# Substitutions in a minibinder against a STAS/SEC14 domain-containing protein

The target was a STAS/SEC14 domain-containing protein from Myxococcia.

Target sequence: MGQVLFDEKGKPLMRMTYQGSCDDAEWERHIDQMSEWARRGDRYAVVIDAREVGRVPATQRRGIMDWIKSDREHLRANCAGGALIFTTALQQGLWTAISWVTPSPIPVKVFRDVPAAEAWLRGQLETKMAS

Starting minibinder sequence: GLEKALKKLMDMIENLLDSDDEDKIPSLEEIADALKEALKELSEESGISYSSEDNTPDSLLKKLFEIAEKSDNDEIYKYPLLYKMYENYKKANQ

Computed backbone of the complex, before any changes:
């Protein structure tokens, strides 16, 4: 019953929202969508709302690490940043471990709420343009 | 000592990445505590001190690698995952 919602209404500020625990098919579909955004060639930034995420099995966690590696150059070229919204120490620990082993090619910062995340990402979009 | 503390830390990181058993997944505070333990052991072995301020996991890991570099400590090379993290740290601080 889990899903990941994608919302482009605020382009170039994109939004992803994790809800519940995804089966492998839905998880793979959401990775394909992340790849599509990174490879589209348009500049963007993403709010990643994980406050309602359920269980993420180890194979799915490795899928995110593999995706970061495979799309590293597209992310570096097109994505100005990612703002992660977490609520638990477990989620923060998981992200910390991932970031140490598979460093993000783009700026990533953790937030508690959407308005703060969006404000920071607008600043990142301006910085990406100036490069 | 240091070997035991590093093994504990590496087991924690491996569980975060590869375990489906929620009881084995450490909290951020438990990760920080394991880093503090490793840092203390390395500091005592090397005689190199470190600041007790800023106890975030990222800061503690940075301090650990800084002392390991200064002391030419070989324990990092015994753990492939730790060595990978160290290589990432070096790239970030070039």
């Amino acid at each position: 019953m889990g899903q990941v919602l994608f919302d482009e209404k605020g382009k170039p500020l994109m939004r992803m929202t994790y809800q519940g625990s995804c089966d492998d098919a839905e998880w793979e579909r959401h990775i394909d969508q992340m790849s599509e955004w990174a490879r589209r060639g348009d500049r963007y930034a993403v709010v990643i709302d994980a406050r309602e995420v359920g269980r993420v099995p180890a194979t799915q966690r490795r899928g995110i690490m593999d995706w970061i590696k495979s799309d590293r150059e597209h992310l570096r070229a097109n994505c100005a940043g990612g703002a992660l919204i977490f609520t638990t120490a477990l989620q923060q620990g998981l992200w910390t471990a991932i970031s140490w082993v598979t460093p993000s090619p783009i700026p990533v910062k953790v937030f508690r709420d959407v308005p703060a995340a969006e404000a920071w990402l607008r600043g990142q979009l301006e910085t990406k343009m100036a490069s | 000592g240091l070997e035991k503390a590093l093994k504990k830390l590496m087991d924690m990181i491996e569980n975060l990445l590869d375990s489906d058993d929620e009881d084995k997944i450490p909290s951020l505070e438990e990760i920080a505590d394991a880093l503090k333990e490793a840092l203390k052991e390395l500091s005592e072995e090397s005689g190199i001190s470190y600041s007790s301020e800023d106890n975030t996991p990222d800061s503690l890991l940075k301090k650990l690698f800084e002392i390991a570099e200064k002391s030419d400590n070989d324990e990092i090379y015994k753990y492939p995952l730790l060595y990978k993290m160290y290589e990432n740290y070096k790239k970030a601080n070039q």

Structures and outcomes alike were computed rather than measured, with each effect drawn from a comparison of predicted interfaces.

## Asp20Ile

The first candidate, Asp20Ile, was predicted to fall far short of the starting design, which served as the initial reference. Asp20, in a binder loop, had hydrogen-bonded to the backbone of target Ala58. With isoleucine there, the binder could not be placed reliably on the target. Isoleucine has no polar side-chain atoms, so losing that hydrogen bond was a likely cause.

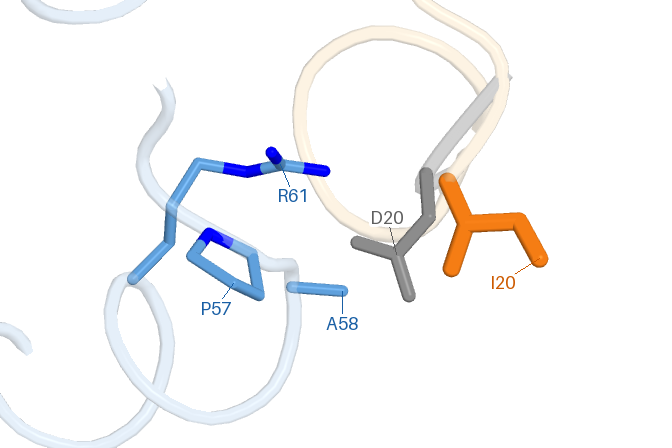
Asp20Ile near target Pro57, Ala58 and Arg61, with the old side chain in gray, the new one in orange and the target's residues in blue. The close-ups each come from a single predicted structure, whose polar contacts are dashed; the text counts only contacts that most of the models share.

## Leu17Val

The predicted effect of Leu17Val on binding was strongly negative. From the binder's first helix, Leu17 had reached across a hydrophobic patch formed by target Met65, Ala97, Ile98 and Val101. Valine kept only the contact with Met65. Although still nonpolar, it was apparently too short to span the patch.

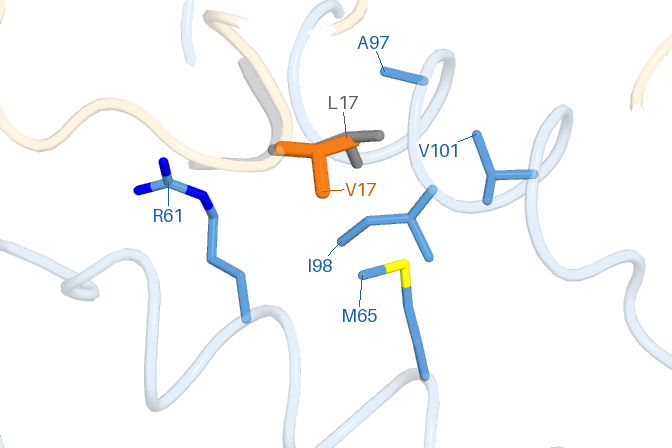
Leu17Val with target Arg61, Met65, Ala97, Ile98 and Val101.

## Leu28Phe

Computed against the reference, Leu28Phe came out about level for binding. Leu28, in the binder's second helix, had rested against target Gln92. Phenylalanine kept that contact and added target Ala89, while binder Ile31 picked up target Gly93. There seemed to be room for a ring, but the extra contacts brought no clear benefit, and the substitution was not kept.

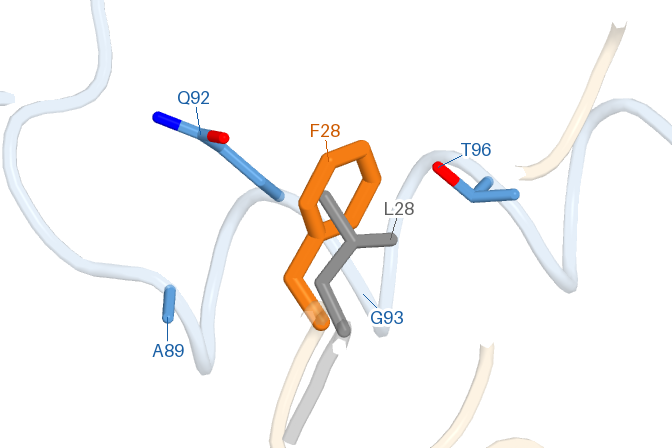
Leu28Phe beside target Ala89, Gln92, Gly93 and Thr96.

## Ile13Leu and Leu28Ala

Ile13Leu and Leu28Ala, placed together in the reference, shifted predicted binding unfavorably. Binder residue 13, in the first helix, still met target Trp100, and binder residue 28 still met target Gln92. Elsewhere, binder Ile31 gained target Gly93, while binder Leu17 lost target Ile98. Looser packing around Leu17 may have mattered, but the cost could not be assigned to either substitution alone.

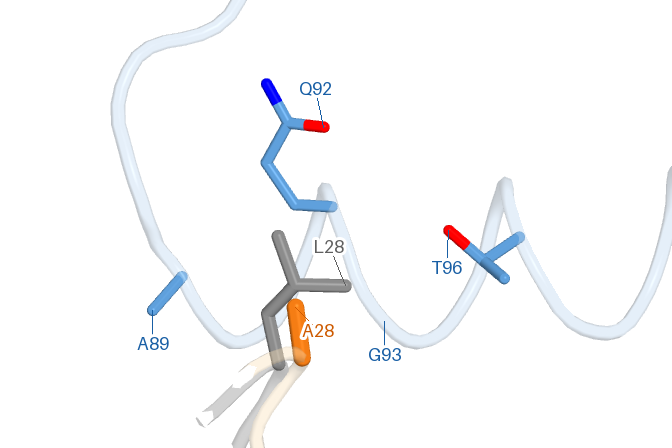
Leu28Ala beside target Ala89, Gln92, Gly93 and Thr96.

## Asp58Pro

The Asp58Pro candidate was expected to bind much less tightly than the reference. Asp58, in the binder's third helix, had hydrogen-bonded to target Trp100, whereas proline only grazed it. Binder Leu35 also lost its contact with that tryptophan, although binder Leu28 gained target Ala89. The missing hydrogen bond was the simplest explanation, and proline's rigid backbone may have added strain.

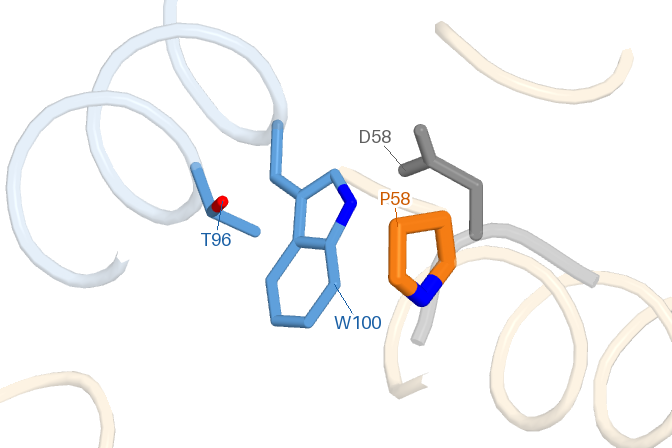
Asp58Pro with target Thr96 and Trp100.

## Leu17Asp

In the Leu17Asp candidate, modelled recognition of the target was far poorer than in the reference. Leucine had covered target Met65, Ala97, Ile98 and Val101, but aspartate gave no dependable bound arrangement. Burying a carboxylate among nonpolar side chains is costly. Taken with the valine result, this suggested that binder position 17 needed both reach and hydrophobicity.

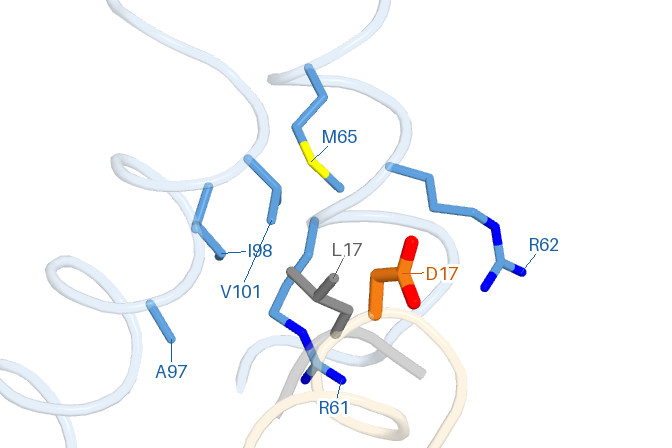
Leu17Asp among target Arg61, Arg62, Met65, Ala97, Ile98 and Val101.

## Leu61Val

The next candidate, Leu61Val, was predicted to outperform the reference. Leu61, in the binder's third helix, had lain against target Trp100, and valine did the same. The gains appeared elsewhere: binder Ile25 reached target Leu94, and binder Leu28 reached target Gly93. The smaller side chain may have let the binder settle more closely onto the target's helical surface. This candidate became the reference, and Val61 was carried forward.

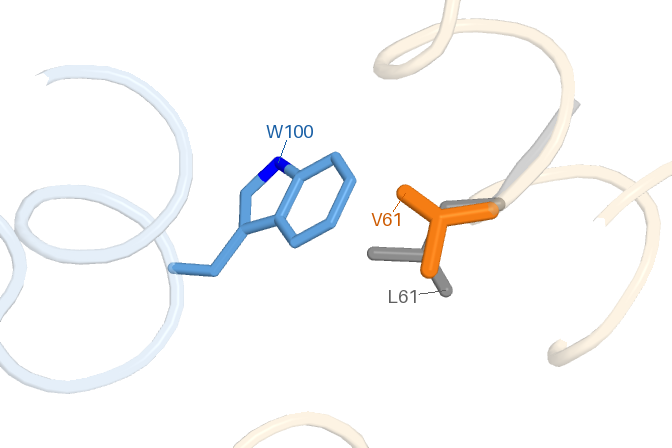
Leu61Val next to target Trp100.

## Leu16Phe

Leu16Phe had a strongly negative effect on computed binding relative to the new reference. Like leucine, the phenylalanine in the binder's first helix touched target Gly93, Leu94 and Ala97, and its backbone hydrogen-bonded to target Arg61. Its binder neighbor Leu17, however, lost target Met65. The bulkier ring may have disturbed the seating of the helix, though the contacts only partly explained so large a drop.

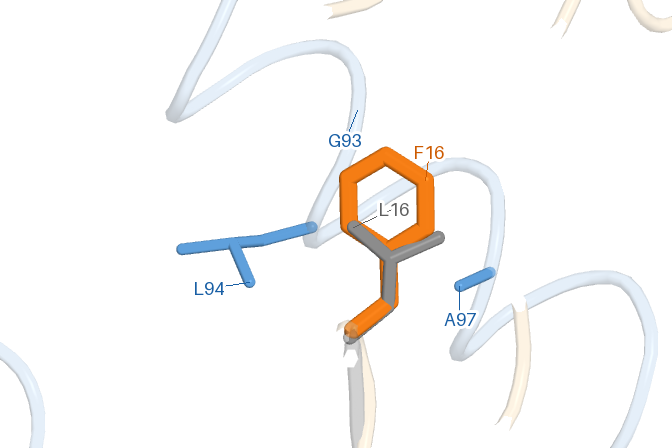
Leu16Phe with target Gly93, Leu94 and Ala97.

## Asp18Tyr and Ser19Leu

Set against the reference, Asp18Tyr with Ser19Leu came out far worse for predicted binding. Asp18, at the end of the binder's first helix, had formed a salt bridge with target Arg62; tyrosine merely brushed target Ala58, Arg61, Arg62 and Met65. In the adjoining binder loop, Leu19 kept the backbone hydrogen bond that serine had made to target Arg61. Binder Asp20 gained packing against target Ala58, and binder Ile25 lost target Leu94. The broken salt bridge was a plausible cause, but neither substitution was tried alone.

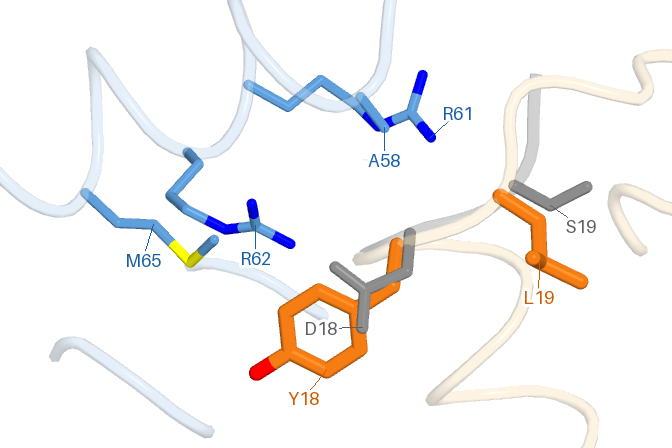
Asp18Tyr and Ser19Leu near target Ala58, Arg61, Arg62 and Met65.

## Asp20Glu

Introducing Asp20Glu into the reference shifted modelled binding sharply for the worse. Glutamate preserved the aspartate's contact with target Pro57 and its hydrogen bond to the backbone of target Ala58. It even added packing against Ala58 and a salt bridge with target Arg55. However, binder Leu17 lost target Val101, and binder Ile25 lost target Leu94. The longer side chain may have made its local gains at the expense of hydrophobic packing. Alongside the isoleucine result, this suggested that both polarity and length mattered here.

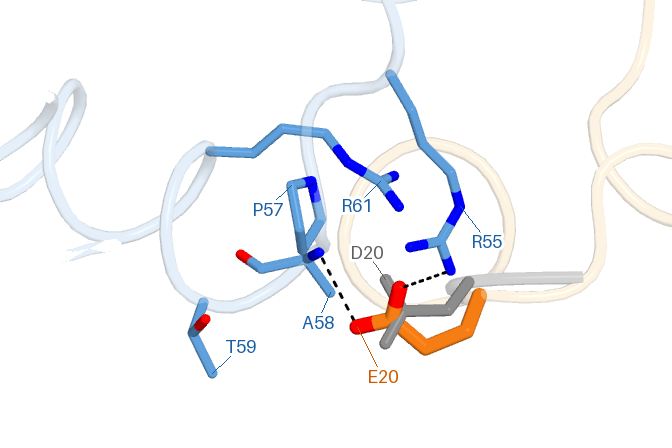
Asp20Glu with target Arg55, Pro57, Ala58, Thr59 and Arg61.

## Val61Leu and Lys84Thr

The candidate combining Val61Leu and Lys84Thr was expected to bind less tightly than the reference. The restored leucine still touched target Trp100, but binder Ile25 lost target Leu94 and binder Leu28 lost target Gly93, the same contacts that had arrived with valine. In the binder's fifth helix, Lys84 had leaned on target Val101, which threonine hardly reached. Given the earlier Leu61Val result, the reversion probably contributed, while threonine's share remained uncertain.

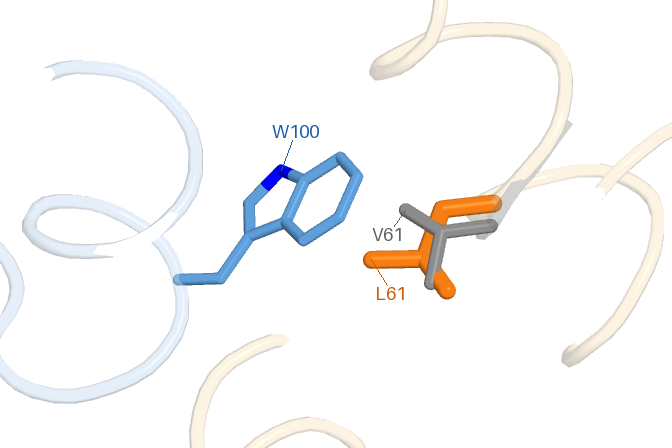
Val61Leu next to target Trp100.

## Ser19Gly and Asn88Phe

With Ser19Gly and Asn88Phe, predicted recognition of the target was much poorer than in the reference. The backbone of binder Ser19 had hydrogen-bonded to target Arg61. Asn88, in the binder's fifth helix, had hydrogen-bonded to the backbone of target Trp100 and Val101 and rested on target Pro103. No convincing complex emerged for the candidate. Glycine could have loosened the loop, and phenylalanine cannot replace an amide's hydrogen bonds, but the two effects could not be separated.

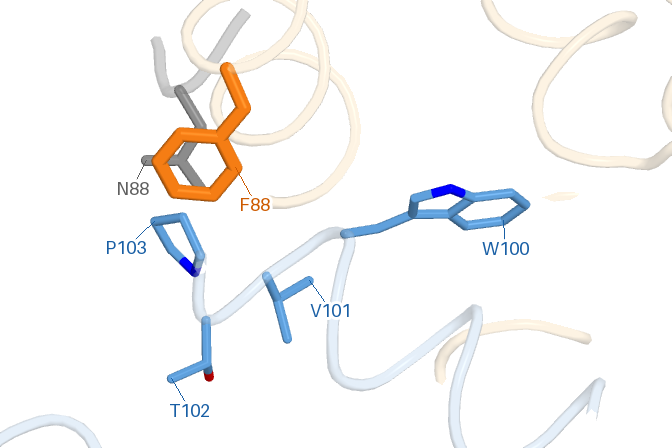
Asn88Phe beside target Trp100, Val101, Thr102 and Pro103.

## Asp58Ile

Asp58Ile was predicted to underperform the reference by a wide margin. The binder's aspartate had hydrogen-bonded to target Trp100, and with isoleucine the binder's placement became uncertain. Both proline and isoleucine had now fared badly here, which pointed to the lost hydrogen bond more than to any peculiarity of proline.

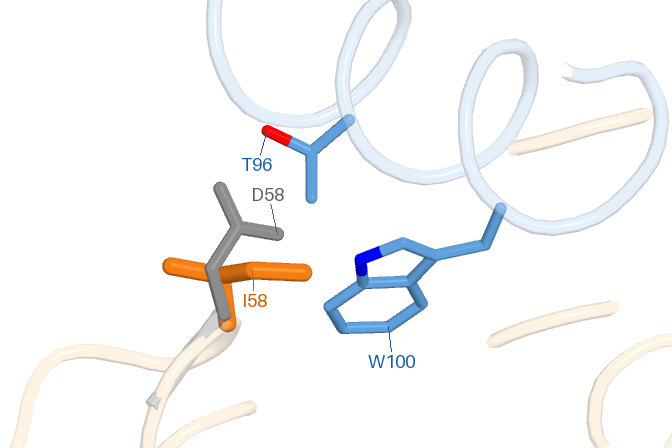
Asp58Ile, laid onto the earlier design's pose, with target Thr96 and Trp100.

## Lys84Met

The computed effect of Lys84Met on binding was strongly negative. Methionine lay against target Val101 as the binder's lysine had, and binder Leu17 gained a backbone hydrogen bond to target Arg61. These contacts did not explain the decline.

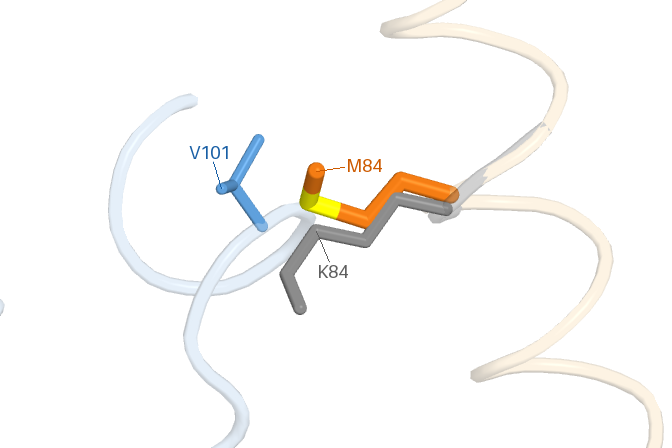
Lys84Met next to target Val101.

## Met85Phe

Compared with the reference, Met85Phe came out far worse for modelled binding. Met85, in the binder's fifth helix, had been among the side chains surrounding target Trp100, and phenylalanine left no trustworthy picture of the complex. A rigid ring may have been unable to fit where the flexible methionine had followed the shape of the tryptophan.

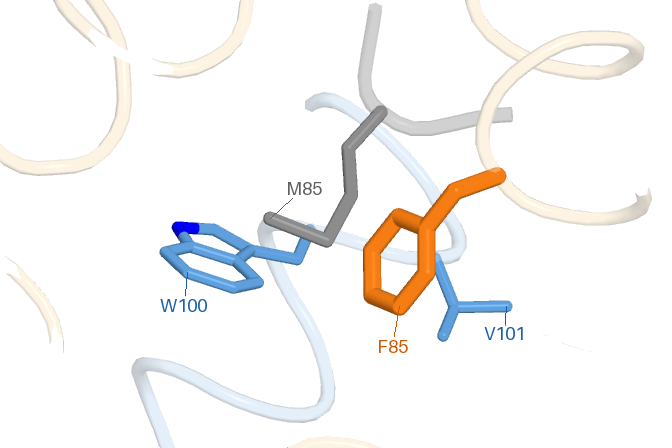
Met85Phe with target Trp100 and Val101.

## Ile25Phe and Leu81Tyr

Ile25Phe and Leu81Tyr, placed together in the reference, shifted predicted binding favorably. In the binder loop before the second helix, Phe25 kept isoleucine's contacts with target Leu90 and Leu94. In the binder's fifth helix, Tyr81 settled against target Val101, which leucine had only skimmed, and binder Met85 gained a contact with Val101 too. The larger aromatic side chains may have covered these nonpolar surfaces more fully, although neither could be credited alone. Both were kept.

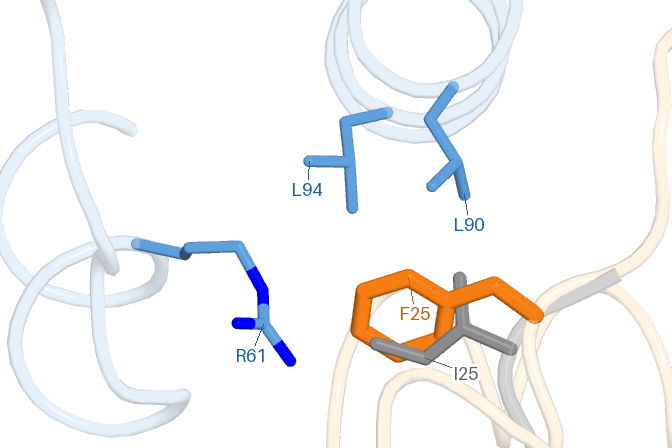
Ile25Phe near target Arg61, Leu90 and Leu94.

## The final design and what the target wants

The best design carried Ile25Phe, Leu61Val and Leu81Tyr. It was predicted to bind far better than the starting design, and its interface was modelled with confidence.

Final sequence: GLEKALKKLMDMIENLLDSDDEDKFPSLEEIADALKEALKELSEESGISYSSEDNTPDSLVKKLFEIAEKSDNDEIYKYPYLYKMYENYKKANQ

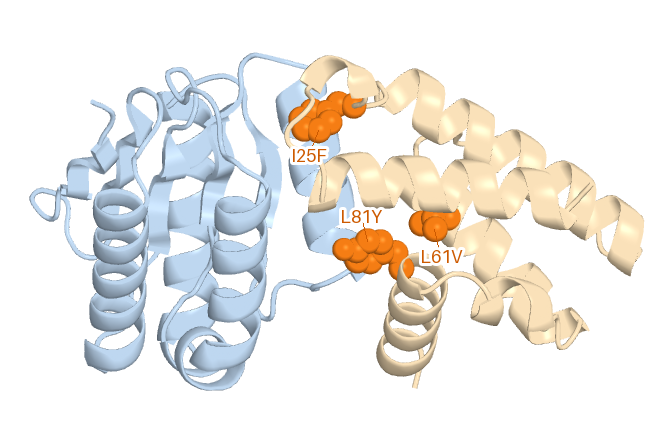
The whole final complex, with the target in pale blue, the binder in pale orange and the side chains that differ from the start as orange spheres.

The predictions favored a binder that enclosed target Trp100 with Ile13, Ile31, Pro57, Val61 and Met85, and offered it a hydrogen bond from Asp58. In that pocket, valine was preferred to leucine at binder position 61, and methionine to phenylalanine at 85. Along the neighboring hydrophobic surface, the predictions favored leucines at binder positions 16 and 17, together with the pairing of Phe25 on target Leu90 and Leu94 and Tyr81 on target Val101. Binder position 28 accepted leucine or phenylalanine about equally.

Around this core, the favored binder kept its polar contacts: Asp18 with target Arg62, the backbones of residues 16 and 19 with target Arg61, and the short side chains of Asp20 and Asn88 with the target's backbone. It also kept Lys84, for reasons that remained unclear. The evidence for binder Asp18, Ser19 and Asn88 came only from paired substitutions. The predictions argued against shortening or charging Leu17, putting rings at binder positions 16 or 85, lengthening Asp20, and trading the binder's hydrogen-bonding side chains for nonpolar ones.